# What the RsfS surface asks of a small helical binder

The surface in play is a groove on a bacterial protein, with greasy and aromatic side chains along its floor and charged ones around its edges. The target is the ribosomal silencing factor RsfS from Bacillota, and the binder is an 83-residue minibinder.

Target sequence: MTALELAGKIVSCIDAKKGEDIKLLDVHDRTTLCDYFVIASGSSTPQLRAMADEIDEKLSELGIDARRREGWETADWLLLDYETVIVHLFRGEVREFYSLERLWRDAQEVDISNMVKPN

Starting binder: MSLKEKIKREIEKAETYDDLAKVLFAAVPRFGALYFAGKISKEFVERLKEVYKRAEEKNEKGTGSLEELKEDKREARRILSSN

A model of the two together, with the target as the first chain:
């Protein structure tokens, strides 16, 4: 499974749990530590956990487990490390407060229209 | 090996601002998540983010001396050695 295919499945999992403002960033030229970031917002800690659980479950069915998982103590910012793809799930106010997207603003954004459900 | 020790070793290997920026690009958000988990201070993440911003700016402009690089590497490693 390619890194892009993995990222696409992760995006689909987030969308299935109504994740907001989903972005897929190609960062292969910005770091050697992964190829993609997947970034999304949720409105509540239960929703963030639901998105992470969906990712965990669907990828585990394919024999793929996260190398590391961080942030579950407060669930304001969850990080899932799938080696080639790093997933960042934020409660919305956390995403705006720290403006981490300003650090990533020059990264190439991948079109995800084929990874999410049509309206 | 702890995340801090791993990142310090990657910083030591950096020979250019491109190398340093690439390490910090991935490291800052990981420590951001740890701050929100209550495991490290806000100041830790803000200081590391400042070093990343300087490194990225110098890399983008093609500026920065070897001495400036060494100083920025030392600052980042000092931050990572704090509790």
């Amino acid at each position: 499974m390619t890194a892009l295919e993995l990222a696409g499945k992760i995006v689909s999992c987030i969308d299935a749990k109504k994740g907001e403002d989903i972005k897929l960033l190609d960062v292969h030229d910005r770091t050697t530590l992964c190829d993609y970031f997947v970034i999304a917002s949720g409105s509540s800690t239960p929703q963030l956990r639901a998105m992470a659980d969906e990712i965990d479950e669907k990828l585990s069915e394919l024999g793929i487990d996260a190398r590391r998982r961080e942030g579950w103590e407060t669930a304001d910012w969850l990080l899932l490390d799938y080696e080639t793809v790093i997933v960042h799930l934020f409660r919305g106010e956390v995403r705006e407060f720290y403006s981490l997207e300003r650090l990533w603003r020059d990264a190439q954004e991948v079109d995800i229209s084929n990874m999410v459900k049509p309206n | 090996m702890s995340l801090k020790e791993k990142i310090k070793r990657e910083i030591e290997k950096a020979e250019t601002y491109d190398d340093l920026a690439k390490v910090l690009f991935a490291a800052v958000p990981r420590f951001g998540a740890l701050y929100f988990a209550g495991k490290i201070s806000k100041e830790f993440v803000e200081r590391l983010k400042e070093v990343y911003k300087r490194a990225e700016e110098k890399n983008e402009k093609g500026t920065g001396s070897l001495e400036e690089l060494k100083e920025d590497k030392r600052e980042a490693r000092r931050i990572l050695s704090s509790n």

The binder covers target strand residues such as F37, W77 and L79, helix residues V94, L100, L103 and W104, and loop residues F97 and Y98. Charge comes from target R30, R67, R68, E70, E73 and D81. The binder's second helix does most of the covering: its F25 sits among target V27, R30, T31, F37 and W104, its P29 rests on W77, L100 and W104, and its F36 reaches D76, W77, V94 and Y98. On the third helix, binder E56 forms a salt bridge with target R30. Both chains have an R30, so watch which one is meant.

Nothing here has been measured at the bench: the structures and the better-or-worse calls are all computed predictions. Each trial applies its swaps to the incumbent, the best design so far.

## Trial 1: G to Y at position 32

If G becomes Y at position 32, the binder is predicted to bind the target worse. The incumbent stays.

Binder G32 is on the second helix, where it only just reaches target W77. With Y there, the model doesn't settle on a pose worth trusting, so the new contacts can't be read. A plausible reason is size: glycine has no side chain, and a tyrosine needs room that this close-packed spot may not have.

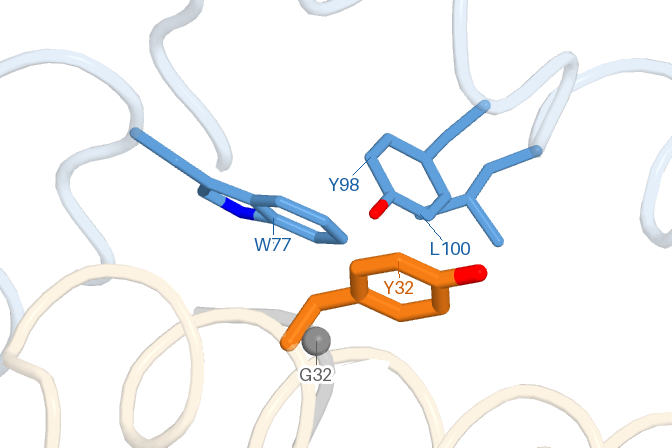
G to Y at binder position 32, laid onto the earlier design's pose, with the old residue gray, the new one orange, and target W77, Y98 and L100 blue. The close-ups each come from a single predicted structure, whose polar contacts are dashed; some don't hold up in repeat predictions, and the text doesn't count them.

## Trial 2: G to L at position 32

On this prediction, G to L at position 32 would make binding weaker, so the incumbent stays.

It's the same spot beside target W77, this time with a greasy side chain and no ring. Again the pose is too uncertain to say what L32 touches. Since leucine suits a greasy surface in principle, bulk looks like a likelier problem than polarity, though that remains an inference.

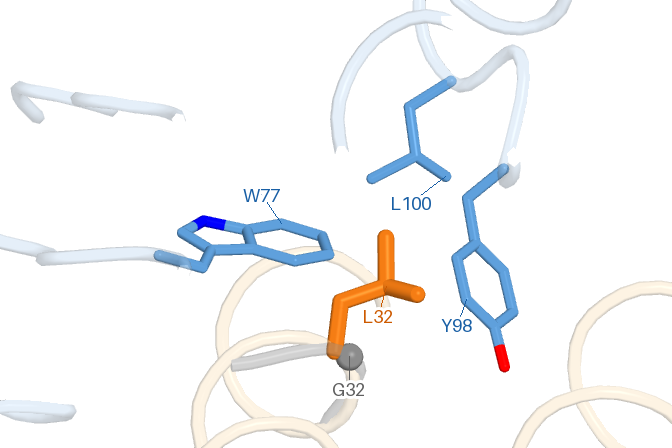
G to L at binder position 32, laid onto the earlier design's pose, near target W77, Y98 and L100.

## Trial 3: L to N at position 34, K to M at position 49

Let's talk about L to N at position 34 together with K to M at position 49. The pair isn't predicted to change binding to the target noticeably, and the incumbent stays.

Binder L34 grazes target E70, while N34 hydrogen-bonds to it. On the third helix, binder K49 gives up a side-chain hydrogen bond to the backbone of target Y98, and M49 packs on L103 instead. Binder F25 also picks up L103, while F36 loses Y98. One reading is that polar and greasy contacts trade off roughly evenly, but the pair can't show what either swap does alone.

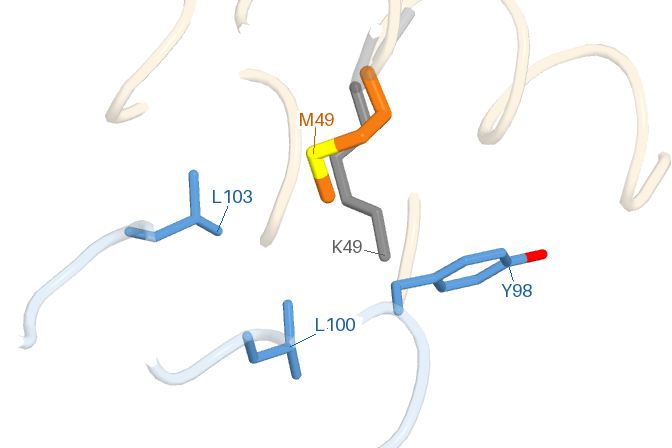
K to M at binder position 49, near target Y98, L100 and L103.

## Trial 4: K to D at position 53

When K to D at position 53 is applied, contact with the target should strengthen, according to the prediction. This becomes the new incumbent.

Binder K53 is on the third helix and only brushes target L103. D53 has no lasting contact with the target at all. Elsewhere, binder V28 now packs on L103 and E46 on Y98, while F36 loses Y98. The swap reverses a charge, but these contacts don't explain the gain, so it's safer to note the result than to build a rule on it.

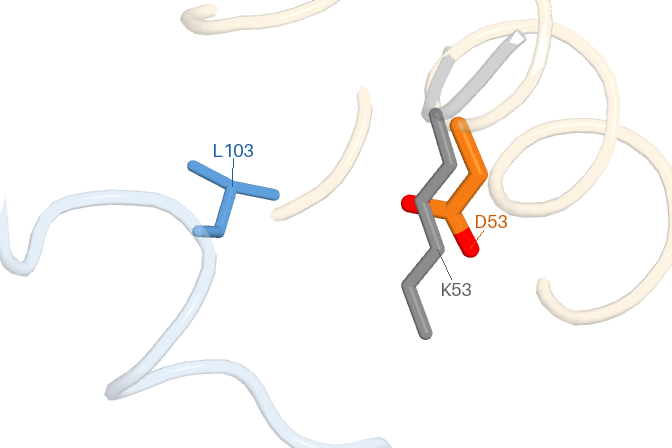
K to D at binder position 53, near target L103.

## Trial 5: S to Y at position 2, A to V at position 33

The predicted outcome of S to Y at position 2 with A to V at position 33, for engagement of the target, is an improvement. The pair is carried forward as the new incumbent.

Binder position 2 is in the loop before the first helix and makes no steady target contact either before or after. Position 33, on the second helix, faces the target: A33 packs on W77 and L79, and V33 keeps both and adds E70. Binder V28 loses L103. The larger greasy side chain may fill the space by W77 better, but with two swaps made together, neither can claim the credit yet.

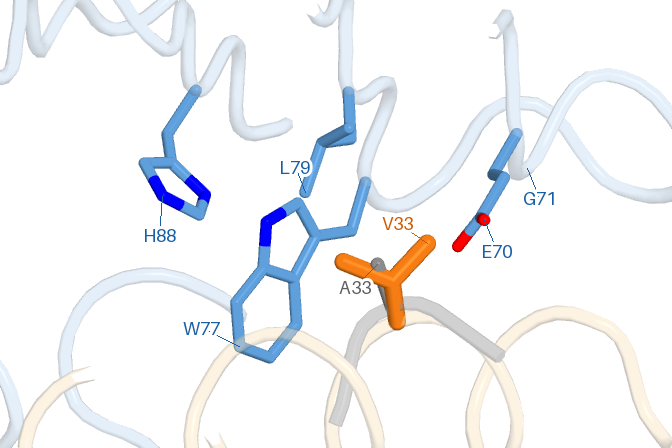
A to V at binder position 33, near target E70, G71, W77, L79 and H88.

## Trial 6: A to E at position 37

If A becomes E at position 37, the binder is predicted to bind the target worse. The incumbent stays.

Binder A37, near the end of the second helix, lightly touches target G71, E73 and T74. E37 does far more on paper: its side chain hydrogen-bonds to the backbone of G71, W72 and E73, and it packs on G71 and E73. It also puts a negative charge close to target E73, and that repulsion may cost more than the new hydrogen bonds return.

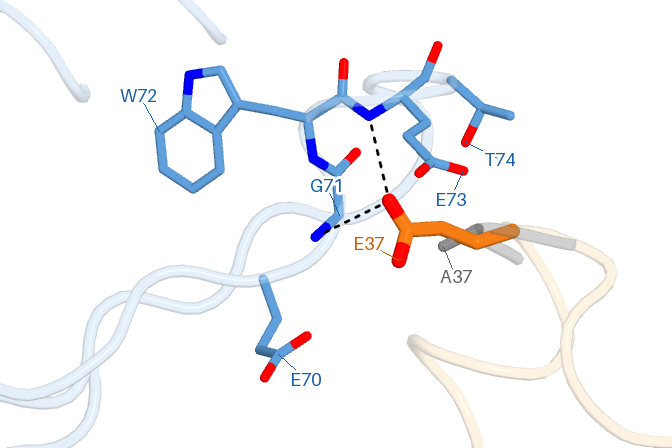
A to E at binder position 37, near target E70, G71, W72, E73 and T74.

## Trial 7: L to F at position 34

On this prediction, L to F at position 34 would make binding weaker, and the incumbent is kept.

Binder L34 only grazes target E70, whereas F34 packs against it. So there's more contact, but with a poor partner: a greasy ring has no charge or strong polarity to offer an acid. That mismatch is a reasonable guess at the cause.

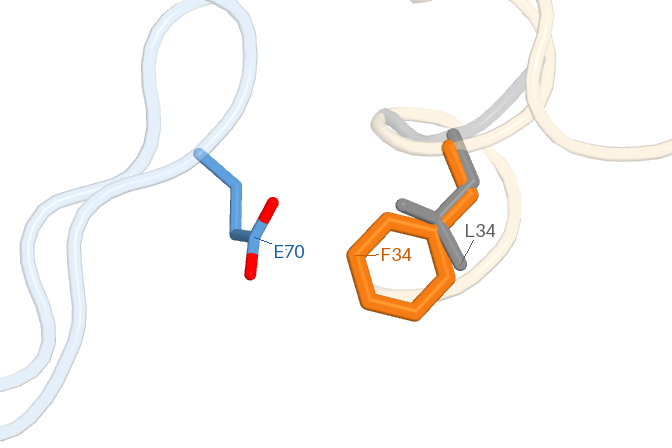
L to F at binder position 34, near target E70.

## Trial 8: E to A at position 56

Let's talk about E to A at position 56. It is predicted to hurt binding to the target, so the incumbent stays.

Binder E56, on the third helix, holds target R30 in a salt bridge. A56 has no steady contact, and binder Y52 loses its own hydrogen bond to the same arginine. The likely reason is simple: alanine has no charge with which to pair target R30.

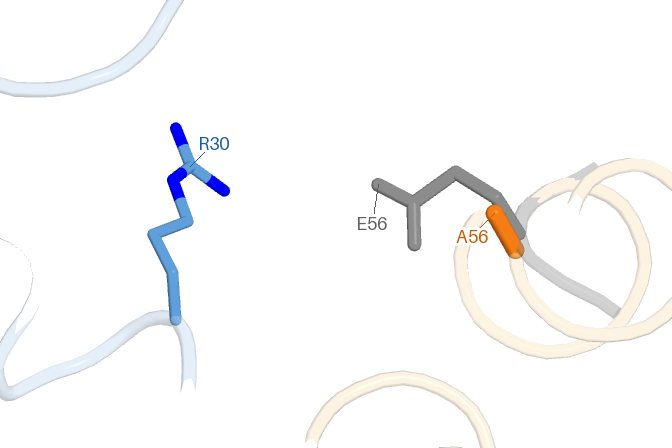
E to A at binder position 56, near target R30.

## Trial 9: R to G at position 30, E to P at position 56

When R to G at position 30 and E to P at position 56 are applied together, contact with the target should weaken greatly, on this prediction. The incumbent stays.

Binder R30 has a mixed role on the second helix: it forms a salt bridge with target D81 and packs on L79, but sits close to the like-charged R68. Binder E56 still pairs with target R30. With both replaced, no reliable pose emerges. Glycine and proline both tend to disrupt helices, and both positions are helical, which may be why the loss is so large. The two effects can't be separated.

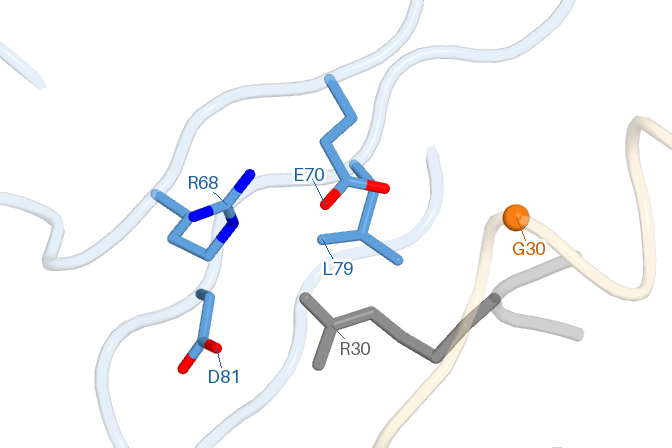
R to G at binder position 30, laid onto the earlier design's pose, near target R68, E70, L79 and D81.

## Trial 10: F to V at position 25

The predicted outcome of F to V at position 25, for engagement of the target, is a large loss. The incumbent stays.

Binder F25 packs on target V27, R30, T31, F37 and W104, one of the broadest sets of contacts in the interface. With V25, the model has no dependable pose to offer. Valine is greasy too, but smaller and without a ring, so it probably can't span the same pocket.

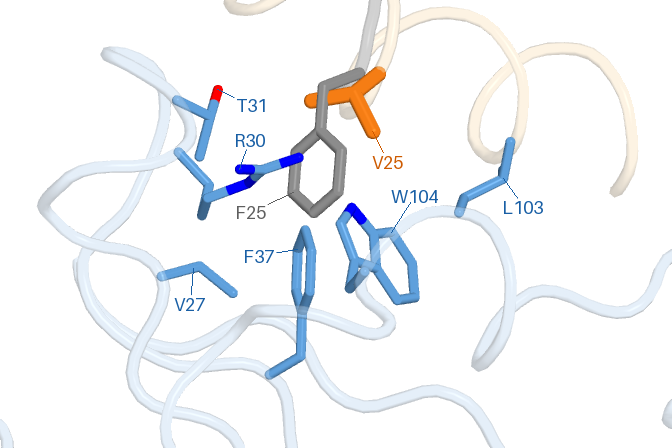
F to V at binder position 25, near target V27, R30, T31, F37, L103 and W104.

## Trial 11: R to Y at position 30

If R becomes Y at position 30, the binder is predicted to bind the target far better. This is the new incumbent.

The swap gives up binder R30's salt bridge with target D81 and its packing on L79, and Y30 only lightly touches E70 and L79. The gains lie elsewhere: on the first helix, binder L3 packs on I86, while K6 and I7 pack on L33. Binder A26 loses T31. Removing a positive charge from beside target R68 may help, though the local contacts alone don't account for so large a gain.

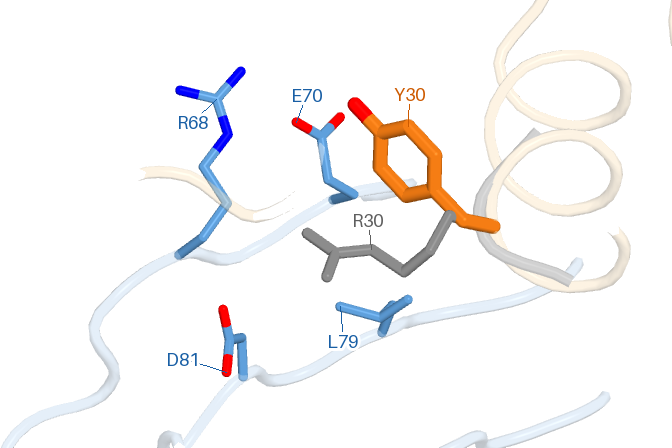
R to Y at binder position 30, near target R68, E70, L79 and D81.

## Trial 12: V to A at position 33

On this prediction, V to A at position 33 would make binding much weaker, so the incumbent stays.

This tests position 33 by itself. A33 keeps target W77 and L79 but loses E70. Binder L3 also comes off I86, and K22 off T31, although Y30 now packs on R68 and L79. The smaller side chain probably leaves the space by W77 underfilled. In this background, at least, V33 matters in its own right.

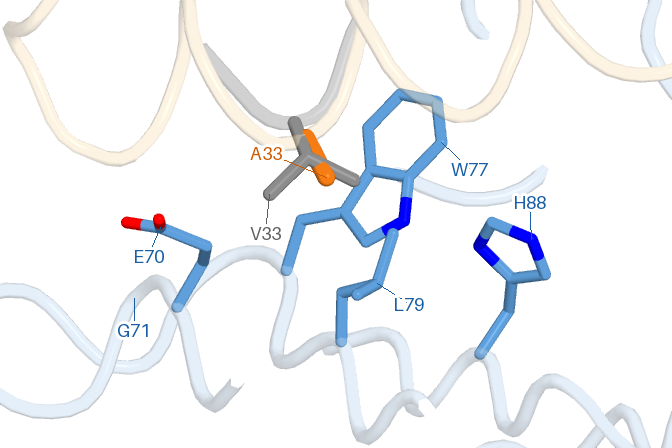
V to A at binder position 33, near target E70, G71, W77, L79 and H88.

## Trial 13: F to W at position 25, E to Q at position 46

Let's talk about F to W at position 25 with E to Q at position 46. Together they are predicted to hurt binding to the target badly, and the incumbent stays.

W25 keeps every target contact F25 had, adds A107, and hydrogen-bonds through its side chain to the backbone of L103. Binder Q46 only skims Y98, where E46 packed on it. More contact with a worse result suggests that the bulkier tryptophan fits at a cost, but the pairing leaves that unproven.

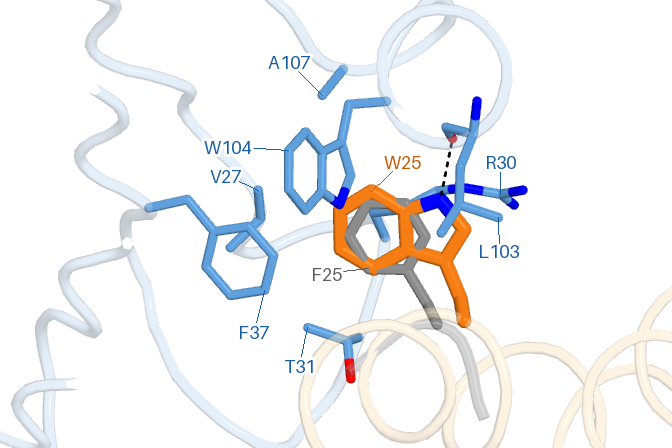
F to W at binder position 25, near target V27, R30, T31, F37, L103, W104 and A107.

## Trial 14: Y to I at position 35

When Y to I at position 35 is applied, contact with the target should weaken greatly, by this prediction. The incumbent stays.

Binder Y35 packs on target F97, while I35 packs on Y98 instead. Binder Y30 gains a hydrogen bond to D81 and packing on R68 and L79, but L3 loses I86. The likeliest reason is the lost ring: isoleucine can't give F97 an aromatic partner.

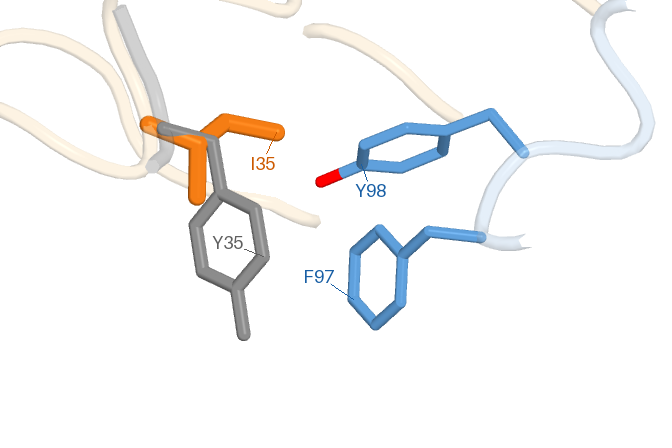
Y to I at binder position 35, near target F97 and Y98.

## Trial 15: M to Q at position 1, P to I at position 29

The predicted outcome of M to Q at position 1 with P to I at position 29, for engagement of the target, is a large loss. The incumbent stays.

Binder M1 hydrogen-bonds to target R67 through its backbone, and P29 packs on W77, L103 and W104. With both changed, the pose can't be trusted. Isoleucine is greasy but shaped differently from proline, which may matter between two tryptophans. The contacts don't settle it, or say which swap does the harm.

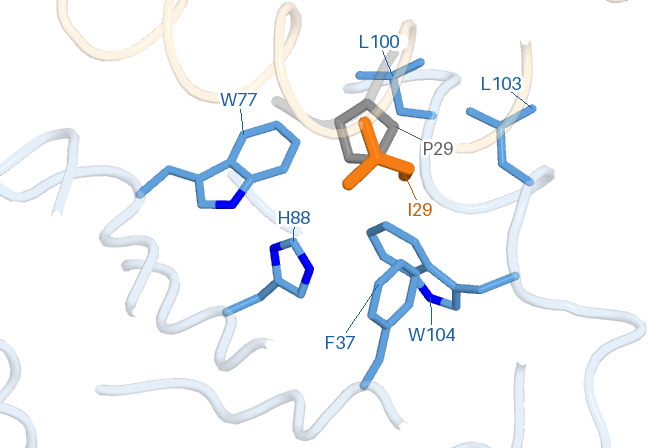
P to I at binder position 29, near target F37, W77, H88, L100, L103 and W104.

## Trial 16: K to A at position 42, V to I at position 45

If K becomes A at position 42 and V becomes I at position 45, the binder is predicted to bind the target worse. The incumbent stays.

Binder K42 packs on target F97, but A42 barely reaches Y98. I45 still packs on Y98, as V45 did. Binder Y30 gains a hydrogen bond to E70, while Y52 loses its one to target R30. Alanine may simply be too short to cover F97, though the swaps were made together.

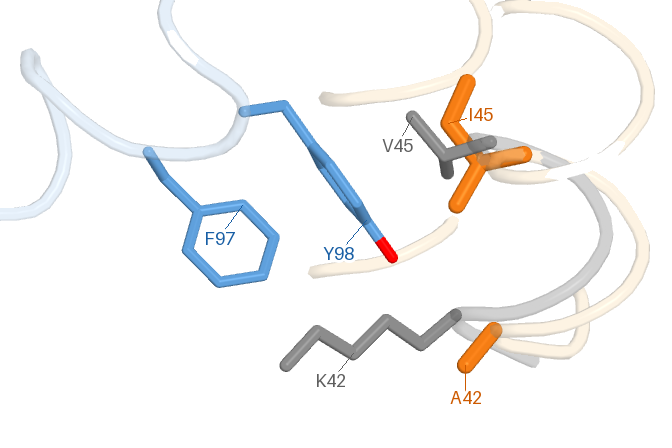
K to A at binder position 42 and V to I at position 45, near target F97 and Y98.

## Trial 17: L to W at position 3, V to M at position 33

On this prediction, L to W at position 3 with V to M at position 33 would make binding much weaker, and the incumbent stays.

Binder L3 packs on target L79 and I86. W3 moves to L33 and hydrogen-bonds to D81, while K6 and I7 lose L33. M33 keeps all of V33's partners, yet binder P29 loses W77. The larger tryptophan may disturb how the first helix sits, but the pair doesn't isolate it.

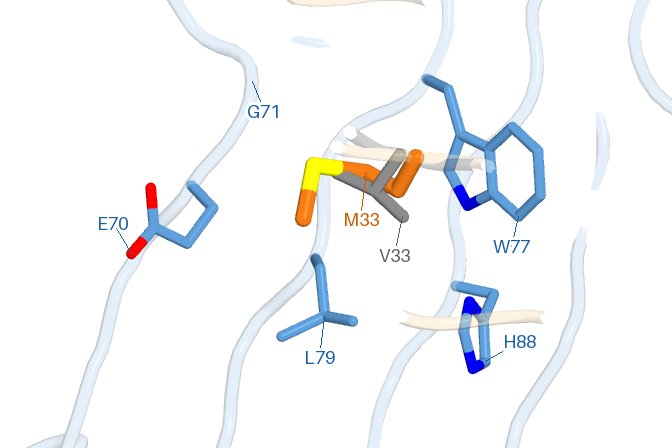
V to M at binder position 33, near target E70, G71, W77, L79 and H88.

## The best design

The overall best is the design from trial 11, carrying Y2, Y30, V33 and D53. It is predicted to bind far better than the starting binder.

Best binder: MYLKEKIKREIEKAETYDDLAKVLFAAVPYFGVLYFAGKISKEFVERLKEVYDRAEEKNEKGTGSLEELKEDKREARRILSSN

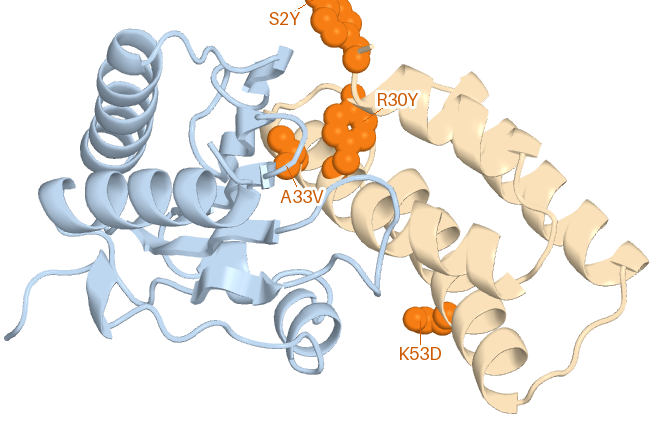
The whole final complex, with the target pale blue, the binder pale orange, and the side chains that differ from the start shown as orange spheres.

## What this target wants from a binder

The predictions favor a second helix that meets the target's greasy floor with closely fitted side chains. Position 25 wants phenylalanine: valine does far worse, and tryptophan does too, though alongside another swap. Position 33 wants valine. Alanine is clearly poorer, and methionine fails in company with W3. Keep proline at 29 and glycine at 32. The evidence for P29 comes from a paired trial, but both larger residues tried at 32 lose.

Near target F97, the predictions favor tyrosine at 35 and, less certainly, lysine at 42. At the other edge, keep glutamate at 56 to pair with target R30. Tyrosine at 30 is strongly favored over arginine, perhaps because it keeps positive charge away from target R68. Aspartate at 53 also helps, for reasons the contacts don't show.

Avoid adding an acid beside target E73 or a greasy ring against E70. Above all, don't count contacts and stop there: E37, F34 and W25 all gain some, and every trial containing them is predicted to bind worse.